# Mutating a minibinder against a glucan-binding protein

The starting design was a helical, 93-residue minibinder against a glucan-binding protein from Eubacteriales, possibly a single domain of that protein.

Target sequence: MVYYRWEQINNAWFAFDADGYAKEGFLFDANYNGWFYVDINSGMKTGWQQINGKWYYFNPVSDGRRGVMLADAWIDGWYVDKNGIWNGKEKNN

Starting binder: DDLLKSKKGKFSRKALIERLEETGELGSKREELEEYFQKVFKKVWKNTKSKSKELRRIFMKAISNLQGAKTLEEQEKIEEDFKKAIEEFKKKQ

In silico complex, binder last:
Amino acid sequence: MVYYRWEQINNAWFAFDADGYAKEGFLFDANYNGWFYVDINSGMKTGWQQINGKWYYFNPVSDGRRGVMLADAWIDGWYVDKNGIWNGKEKNN
Amino acid sequence: DDLLKSKKGKFSRKALIERLEETGELGSKREELEEYFQKVFKKVWKNTKSKSKELRRIFMKAISNLQGAKTLEEQEKIEEDFKKAIEEFKKKQ
């Protein structure tokens, strides 16, 4: 199980491993039982993000789980699957 | 130096701070614009009676274009284009 130490630098959140190195990309943090995405230039991503041609949604709410990827959920009329990926499925009423 | 740049393709805290000082304005502005686009999208989406695919396409195009922006001038153009598209969308409502 991997646990990160999260630190705010220049108003952006970064994840450091046990050896003290900043990590980027998709990161699973066991403390949150969830995935995050960290861009090394801007930090932890929130909201809708396009990563490698696919759309994901990361919790934008400062409720203790900000940045955690949502999966198997409807967000803004879009469905993200069990892997967090929007595959075109929409709800328009 | 291992402290400044990780030989493992990772950044120490010091190396990360130095990187952010060198690239921070472009990255900082990108983060501001992403947050702005998401706030506007959510507000307009919430207030739209018909959940239009056009609004989603405007938003997705703006986020995707920011991913490829290499200059502050490109970021400014993307912001202007987004604002214009949102205003035209509102006129159709």
């Amino acid at each position: 199980m991997v646990y990160y130490r999260w630190e705010q630098i220049n108003n952006a959140w970064f994840a450091f491993d046990a050896d003290g190195y900043a990590k980027e990309g998709f990161l699973f943090d066991a403390n949150y039982n969830g995935w995050f995405y960290v861009d090394i230039n801007s930090g932890m991503k929130t909201g809708w993000q396009q990563i490698n041609g696919k759309w994901y949604y990361f919790n934008p709410v400062s409720d203790g789980r900000r940045g955690v990827m949502l999966a198997d959920a409807w967000i803004d009329g879009w469905y993200v699957d069990k892997n967090g990926i929007w595959n075109g499925k929409e709800k328009n009423n | 130096d291992d402290l400044l740049k990780s030989k493992k393709g990772k950044f120490s805290r010091k190396a990360l701070i130095e990187r952010l000082e060198e690239t921070g304005e472009l990255g900082s502005k990108r983060e501001e614009l992403e947050e702005y686009f998401q706030k506007v999208f959510k507000k307009v989406w919430k207030n739209t009676k018909s959940k239009s695919k056009e609004l989603r396409r405007i938003f997705m195009k703006a986020i995707s274009n920011l991913q490829g922006a290499k200059t502050l001038e490109e970021q400014e153009k993307i912001e202007e284009d987004f604002k214009k598209a949102i205003e035209e969308f509102k006129k159709k409502q």

The binder's helix 2 lay against target Ile9, Phe14, Phe16 and Ile40, and the preceding loop made a backbone hydrogen bond with target Ala22. Helix 3 made polar contacts with target Lys45, Gln49, Tyr57 and Asp76, while helix 4 covered target Trp48, Trp55, Trp78 and Trp86.

All structures were computed, and all outcomes came from comparing modelled interfaces rather than from measurement. Each mutant was built on, and compared with, the best design so far, called the baseline.

## Phe59Thr

Binder Phe59, in helix 4, rested against target Trp48 and Trp78. With threonine there, the mutant was predicted to bind worse. Thr59 made no steady contact, probably because it was too short to reach the tryptophans.

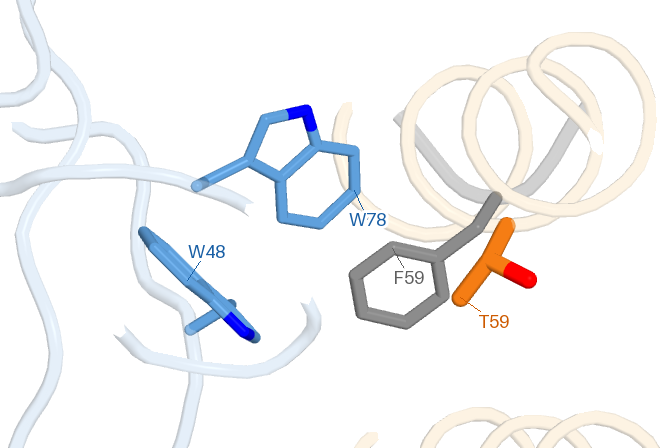
Phe59Thr beside target Trp48 and Trp78, with the old side chain gray, the new one orange and target residues blue. Here and below, any dashes link polar atoms that lie close in one sampled model; some don't hold up in repeat predictions, and the text doesn't count them.

## Leu16Phe

In helix 2, binder Leu16 touched target Phe14, Phe16 and Ile40. Phenylalanine made binding less likely, by the model. The ring kept those partners and added target Ile9 and Ala22, so lost packing did not explain the result. It may have crowded a site better shaped for leucine.

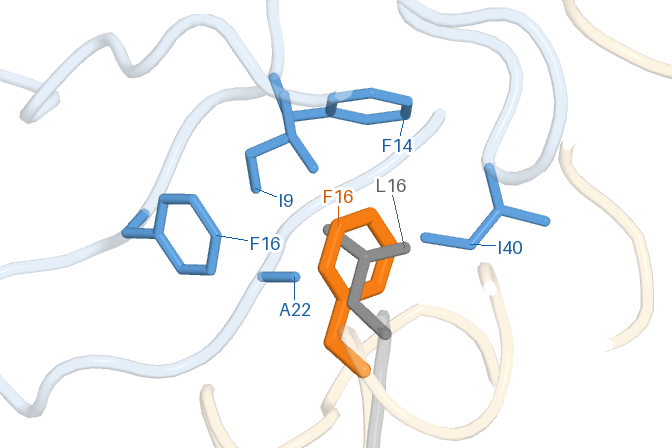
Leu16Phe among target Ile9, Phe14, Phe16, Ala22 and Ile40.

## Glu35Tyr

Binder Glu35, in helix 3, had no stable target partner. Tyrosine left predicted binding about the same and was not kept. It found no partner either, suggesting that this position contributed little.

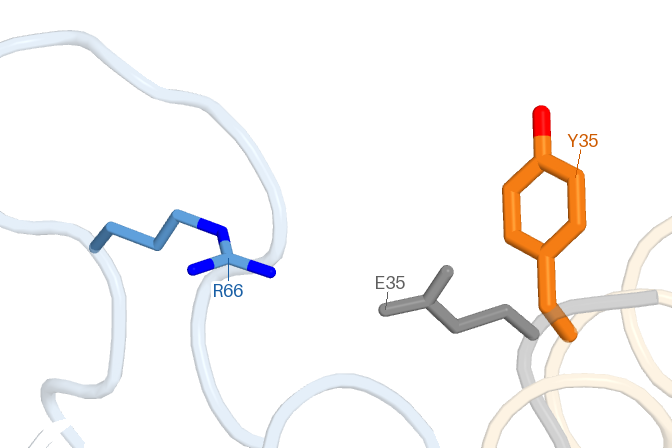
Glu35Tyr with target Arg66.

## Trp45Tyr

Further along helix 3, binder Trp45 leaned on target Asp76. The tyrosine mutant was predicted to bind better and became the baseline. Tyr45 kept the contact and added a hydrogen bond to the Asp76 backbone. A ring tipped with a hydroxyl probably suited this polar loop better.

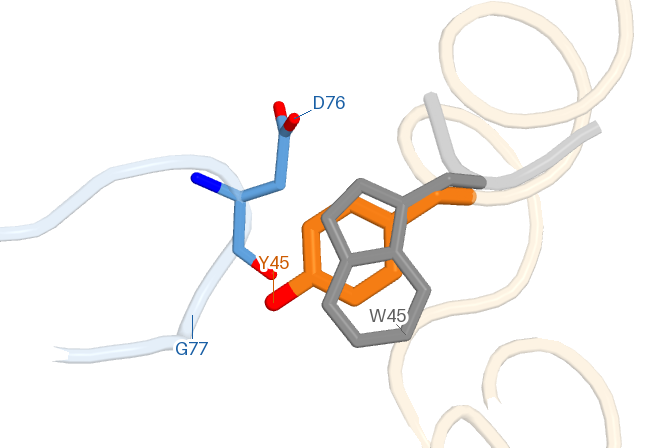
Trp45Tyr beside target Asp76 and Gly77.

## Gln38Gly

Binder Gln38, in helix 3, lay against target Gly47 and hydrogen-bonded to the backbone of target Trp48. Predicted binding worsened with glycine. Both contacts vanished, as did the bond from binder Lys42 to target Tyr57, and gains elsewhere apparently did not compensate. Glycine may also have loosened the helix.

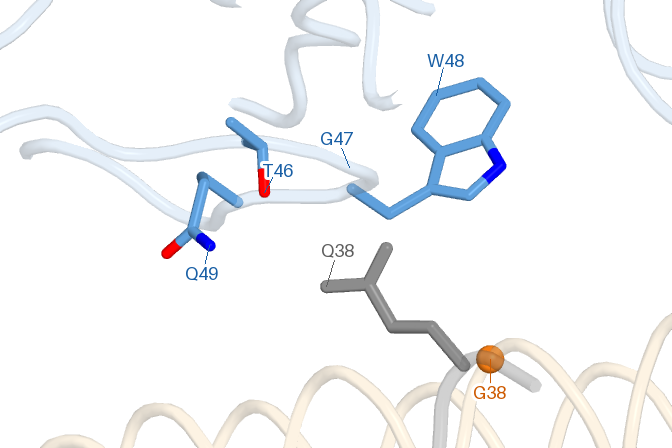
Gln38Gly with target Thr46, Gly47, Trp48 and Gln49.

## Met60Trp

From helix 4, binder Met60 reached target Trp55, Trp78 and Trp86. The tryptophan mutant was far less likely to bind, by the model. Trp60 retained Trp55 and Trp86 but lost Trp78. A bulky, rigid ring probably fitted among these aromatics less easily than flexible methionine.

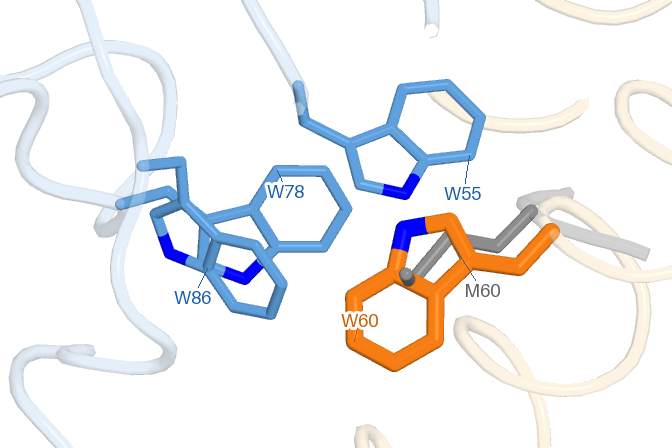
Met60Trp among target Trp55, Trp78 and Trp86.

## Arg56Phe

Binder Arg56, in helix 4, touched target Trp78, formed a salt bridge with Glu90 and hydrogen-bonded to the backbone of Asp76 and Gly77. Phenylalanine was predicted to bind about equally well, and the baseline stayed. Phe56 settled against target Trp48, Trp78 and Trp86, so aromatic packing may have offset the lost polar contacts.

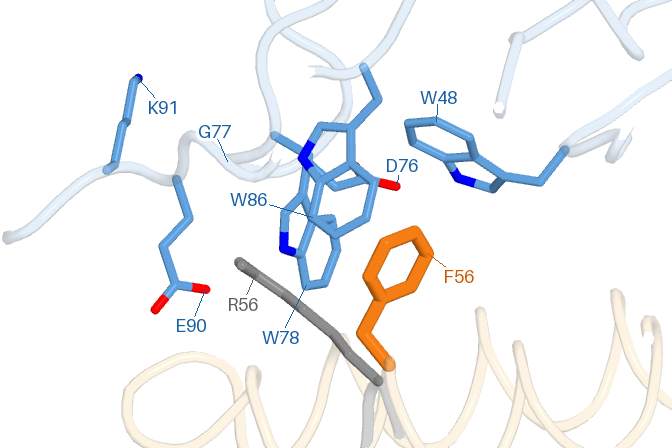
Arg56Phe with target residues including Trp48, Asp76, Trp78, Trp86 and Glu90.

## Leu4Lys + Glu34Lys + Arg56Ser

Binder Leu4, in helix 1, had no steady target contact. Glu34, in helix 3, paired with target Lys45 and hydrogen-bonded to Gln49, while binder Arg56 engaged target Asp76, Gly77, Trp78 and Glu90. This mutant was predicted to bind far worse. The model could not place it reliably, so its contacts were unknown. Repulsion between binder Lys34 and target Lys45 was plausible, but no single mutation could be blamed.

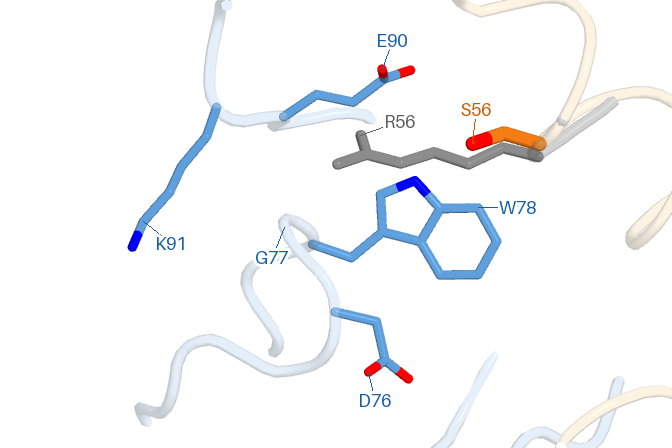
Arg56Ser, overlaid on the earlier design's pose, with target Asp76, Gly77, Trp78, Glu90 and Lys91.

## Glu34Ala

Here binder Glu34, the partner of target Lys45 and Gln49, was changed alone. Alanine lowered the modelled likelihood of binding. Ala34 held neither partner and no other contacts changed, suggesting that the salt bridge, the hydrogen bond or both had been useful.

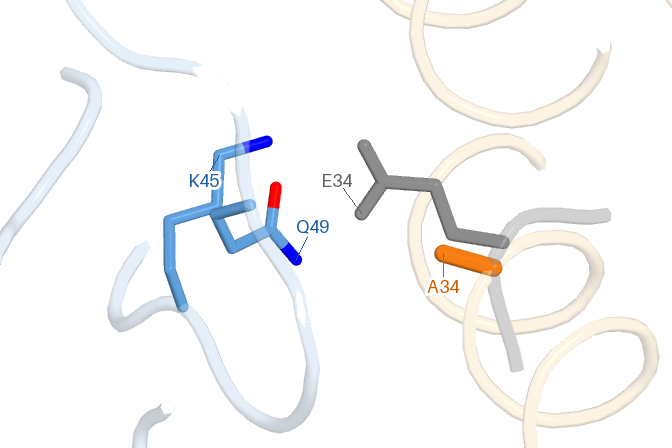
Glu34Ala beside target Lys45 and Gln49.

## Gln67Asn

Binder Gln67, in helix 4, touched target Gln50 and hydrogen-bonded to its backbone. With the shorter asparagine, the design was predicted to bind better, and the mutation was carried forward. Asn67 only grazed Gln50. Elsewhere, binder Phe41 gained contact with target Trp78, and binder Arg56 lost its bond to target Gly77. These shifts did not clearly explain the gain.

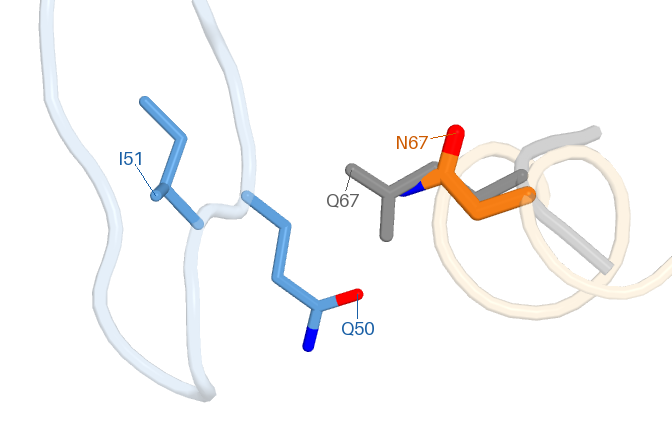
Gln67Asn with target Gln50 and Ile51.

## Phe11Met

Binder Phe11, in the loop before helix 2, touched target Ile40 and shared a backbone hydrogen bond with Ala22. Methionine made little difference to predicted binding and was not adopted. Met11 preserved both interactions, probably because the bond needed no particular side chain and either hydrophobic group could cover Ile40.

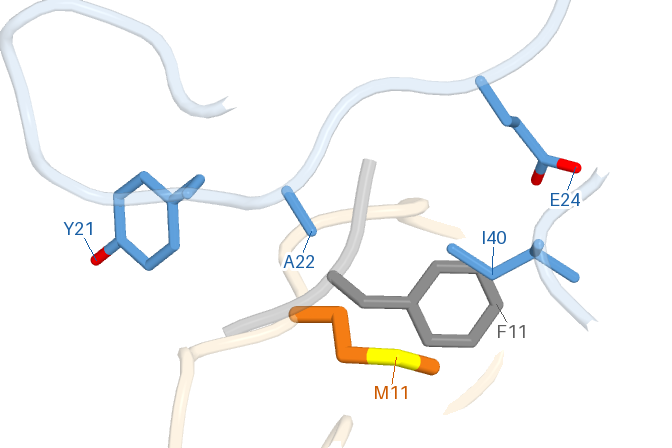
Phe11Met near target Tyr21, Ala22, Glu24 and Ile40.

## Arg56Glu

In the current baseline, binder Arg56 simply rested on target Trp78. Reversing its charge made binding far less likely, by the model. Glu56 hydrogen-bonded to Trp78 and touched both it and Trp86, but binder Gly9 lost a backbone bond to target Glu24, and binder Lys42 lost its packing against target Asp76. Since neutral phenylalanine had been tolerated, a negative charge near target Asp76 and Glu90 was a possible cause.

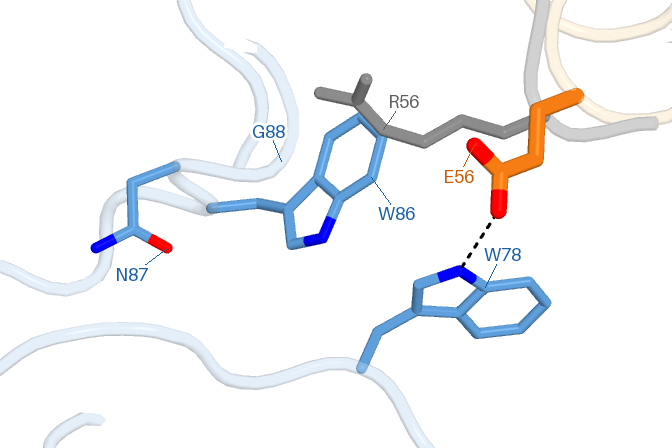
Arg56Glu with target Trp78, Trp86, Asn87 and Gly88.

## Ser12Asn + Gln38Asn + Lys42Arg

Binder Ser12, in the loop, touched target Tyr21. In helix 3, Gln38 met target Gly47 and Trp48, bonding to the latter's backbone, and binder Lys42 lay against target Asp76. Together the mutations improved predicted binding, and all three entered the baseline.

Both asparagines kept their predecessors' contacts, while Arg42 formed a salt bridge with target Asp76 and a hydrogen bond with Tyr57. Arginine's broad charged tip suited this pair and may have helped, but its contribution was not isolated.

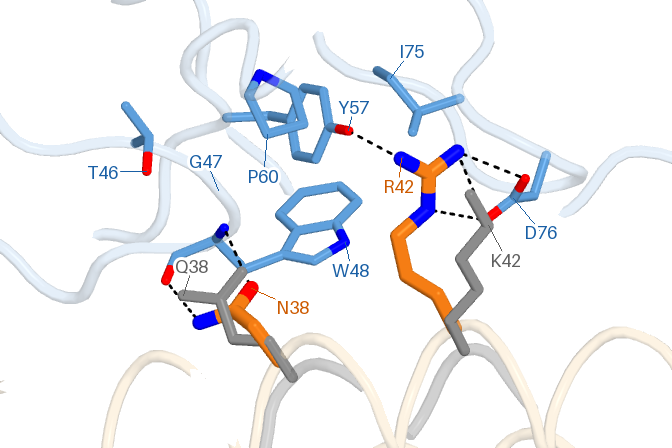
Gln38Asn and Lys42Arg with target residues including Gly47, Trp48, Tyr57 and Asp76.

## Arg42Asp + Tyr45Phe + Asn67Ser

Binder Arg42 linked target Tyr57 and Asp76. By now, binder Tyr45 touched target Asp76, Trp78 and Glu90, hydrogen-bonding to the last, and binder Asn67 bonded to target Gln50. The model predicted far worse binding for this combination.

Asp42 sat near the similarly charged target Asp76, Phe45 kept only its Asp76 contact, and Ser67 had no steady partner. Repulsion and lost hydrogen bonds could each have contributed.

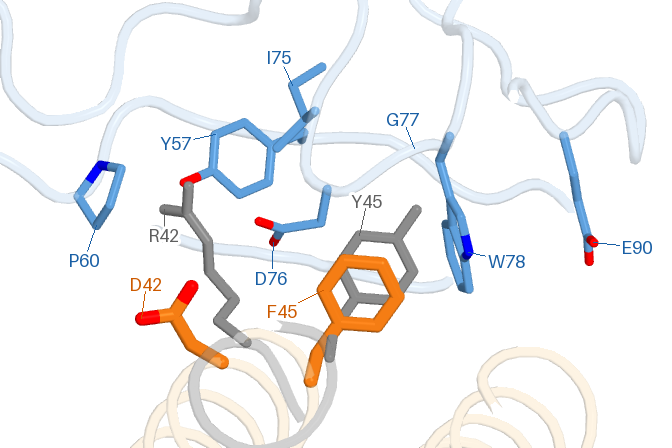
Tyr45Phe and Arg42Asp with target residues including Tyr57, Asp76, Trp78 and Glu90.

## Asn12Met + Glu34Leu + Ser64Gly

Binder Asn12 touched target Tyr21, binder Glu34 held target Lys45 and Gln49, and Ser64 in helix 4 hydrogen-bonded to target Gln50. The resulting mutant was much less likely to bind, by the model.

Met12 reached target Gly20 as well as Tyr21, but Leu34 and Gly64 only brushed the old partners. Losing polar bonds was a likely cost, consistent with Glu34Ala, although the three effects could not be separated.

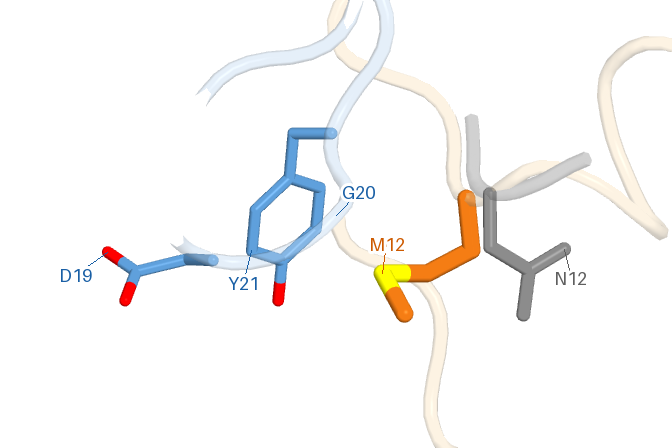
Asn12Met beside target Asp19, Gly20 and Tyr21.

## Arg13Glu + Leu20Ile + Glu31Met

In helix 2, binder Arg13 paired with target Glu7 and touched Phe16, while binder Leu20 covered target Ile9, Phe14 and Asn41. Glu31, in helix 3, bonded to target Ser42 and paired with Lys45. This mutant was predicted to bind worse.

Glu13 found a salt bridge with target Arg5 but lay close to negative Glu7. Ile20 traded target Asn41 for Asn10, and Met31 touched only target Ala12. The original charge pairs may have mattered more than the new contacts, though no mutation was tested alone.

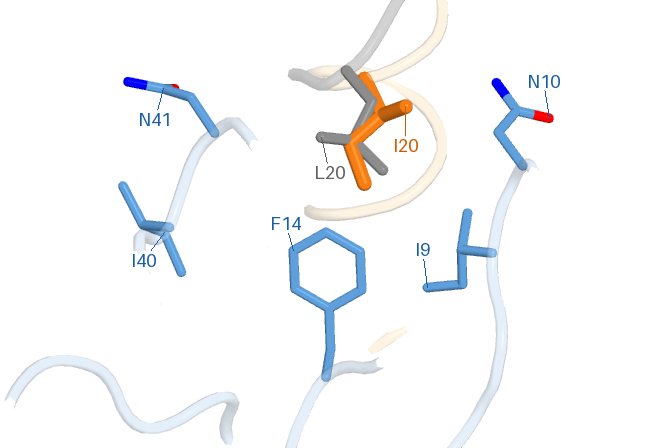
Leu20Ile among target Ile9, Asn10, Phe14, Ile40 and Asn41.

## The final design

The best design carried Ser12Asn + Gln38Asn + Lys42Arg + Trp45Tyr + Gln67Asn. It was predicted to bind far better than the start, with a confidently modelled interface.

Final binder: DDLLKSKKGKFNRKALIERLEETGELGSKREELEEYFNKVFRKVYKNTKSKSKELRRIFMKAISNLNGAKTLEEQEKIEEDFKKAIEEFKKKQ

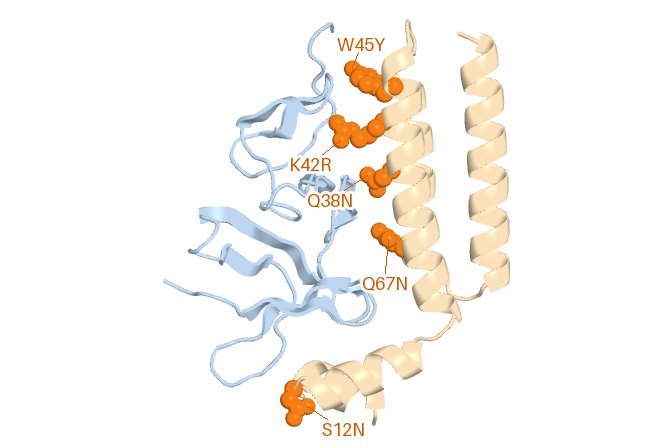
The final complex, with the target pale blue, the binder pale orange and side chains that differ from the start as orange spheres.

## What this target wanted from a binder

The predictions favored well-fitted hydrophobic side chains: binder Leu16 on the patch around target Phe14, and binder Phe59 and Met60 on the target's tryptophans. More bulk at 16 or 60 was disfavored, as was a small polar residue at 59. Binder position 11 accepted phenylalanine or methionine, and 56 accepted arginine or phenylalanine.

Along helix 3, the model favored polar partners: an acid at 34 for target Lys45, an amide at 38 for the target's backbone and tyrosine at 45 beside target Asp76 and Glu90. In helix 4, it preferred asparagine to glutamine at 67. Support for binder Arg42, and for retaining Arg13, Leu20, Glu31 and Ser64, came only from contacts and combined mutations.

The predictions argued against removing the polar groups at binder positions 34 and 38, and against negative charge at 56 and, less certainly, at 42.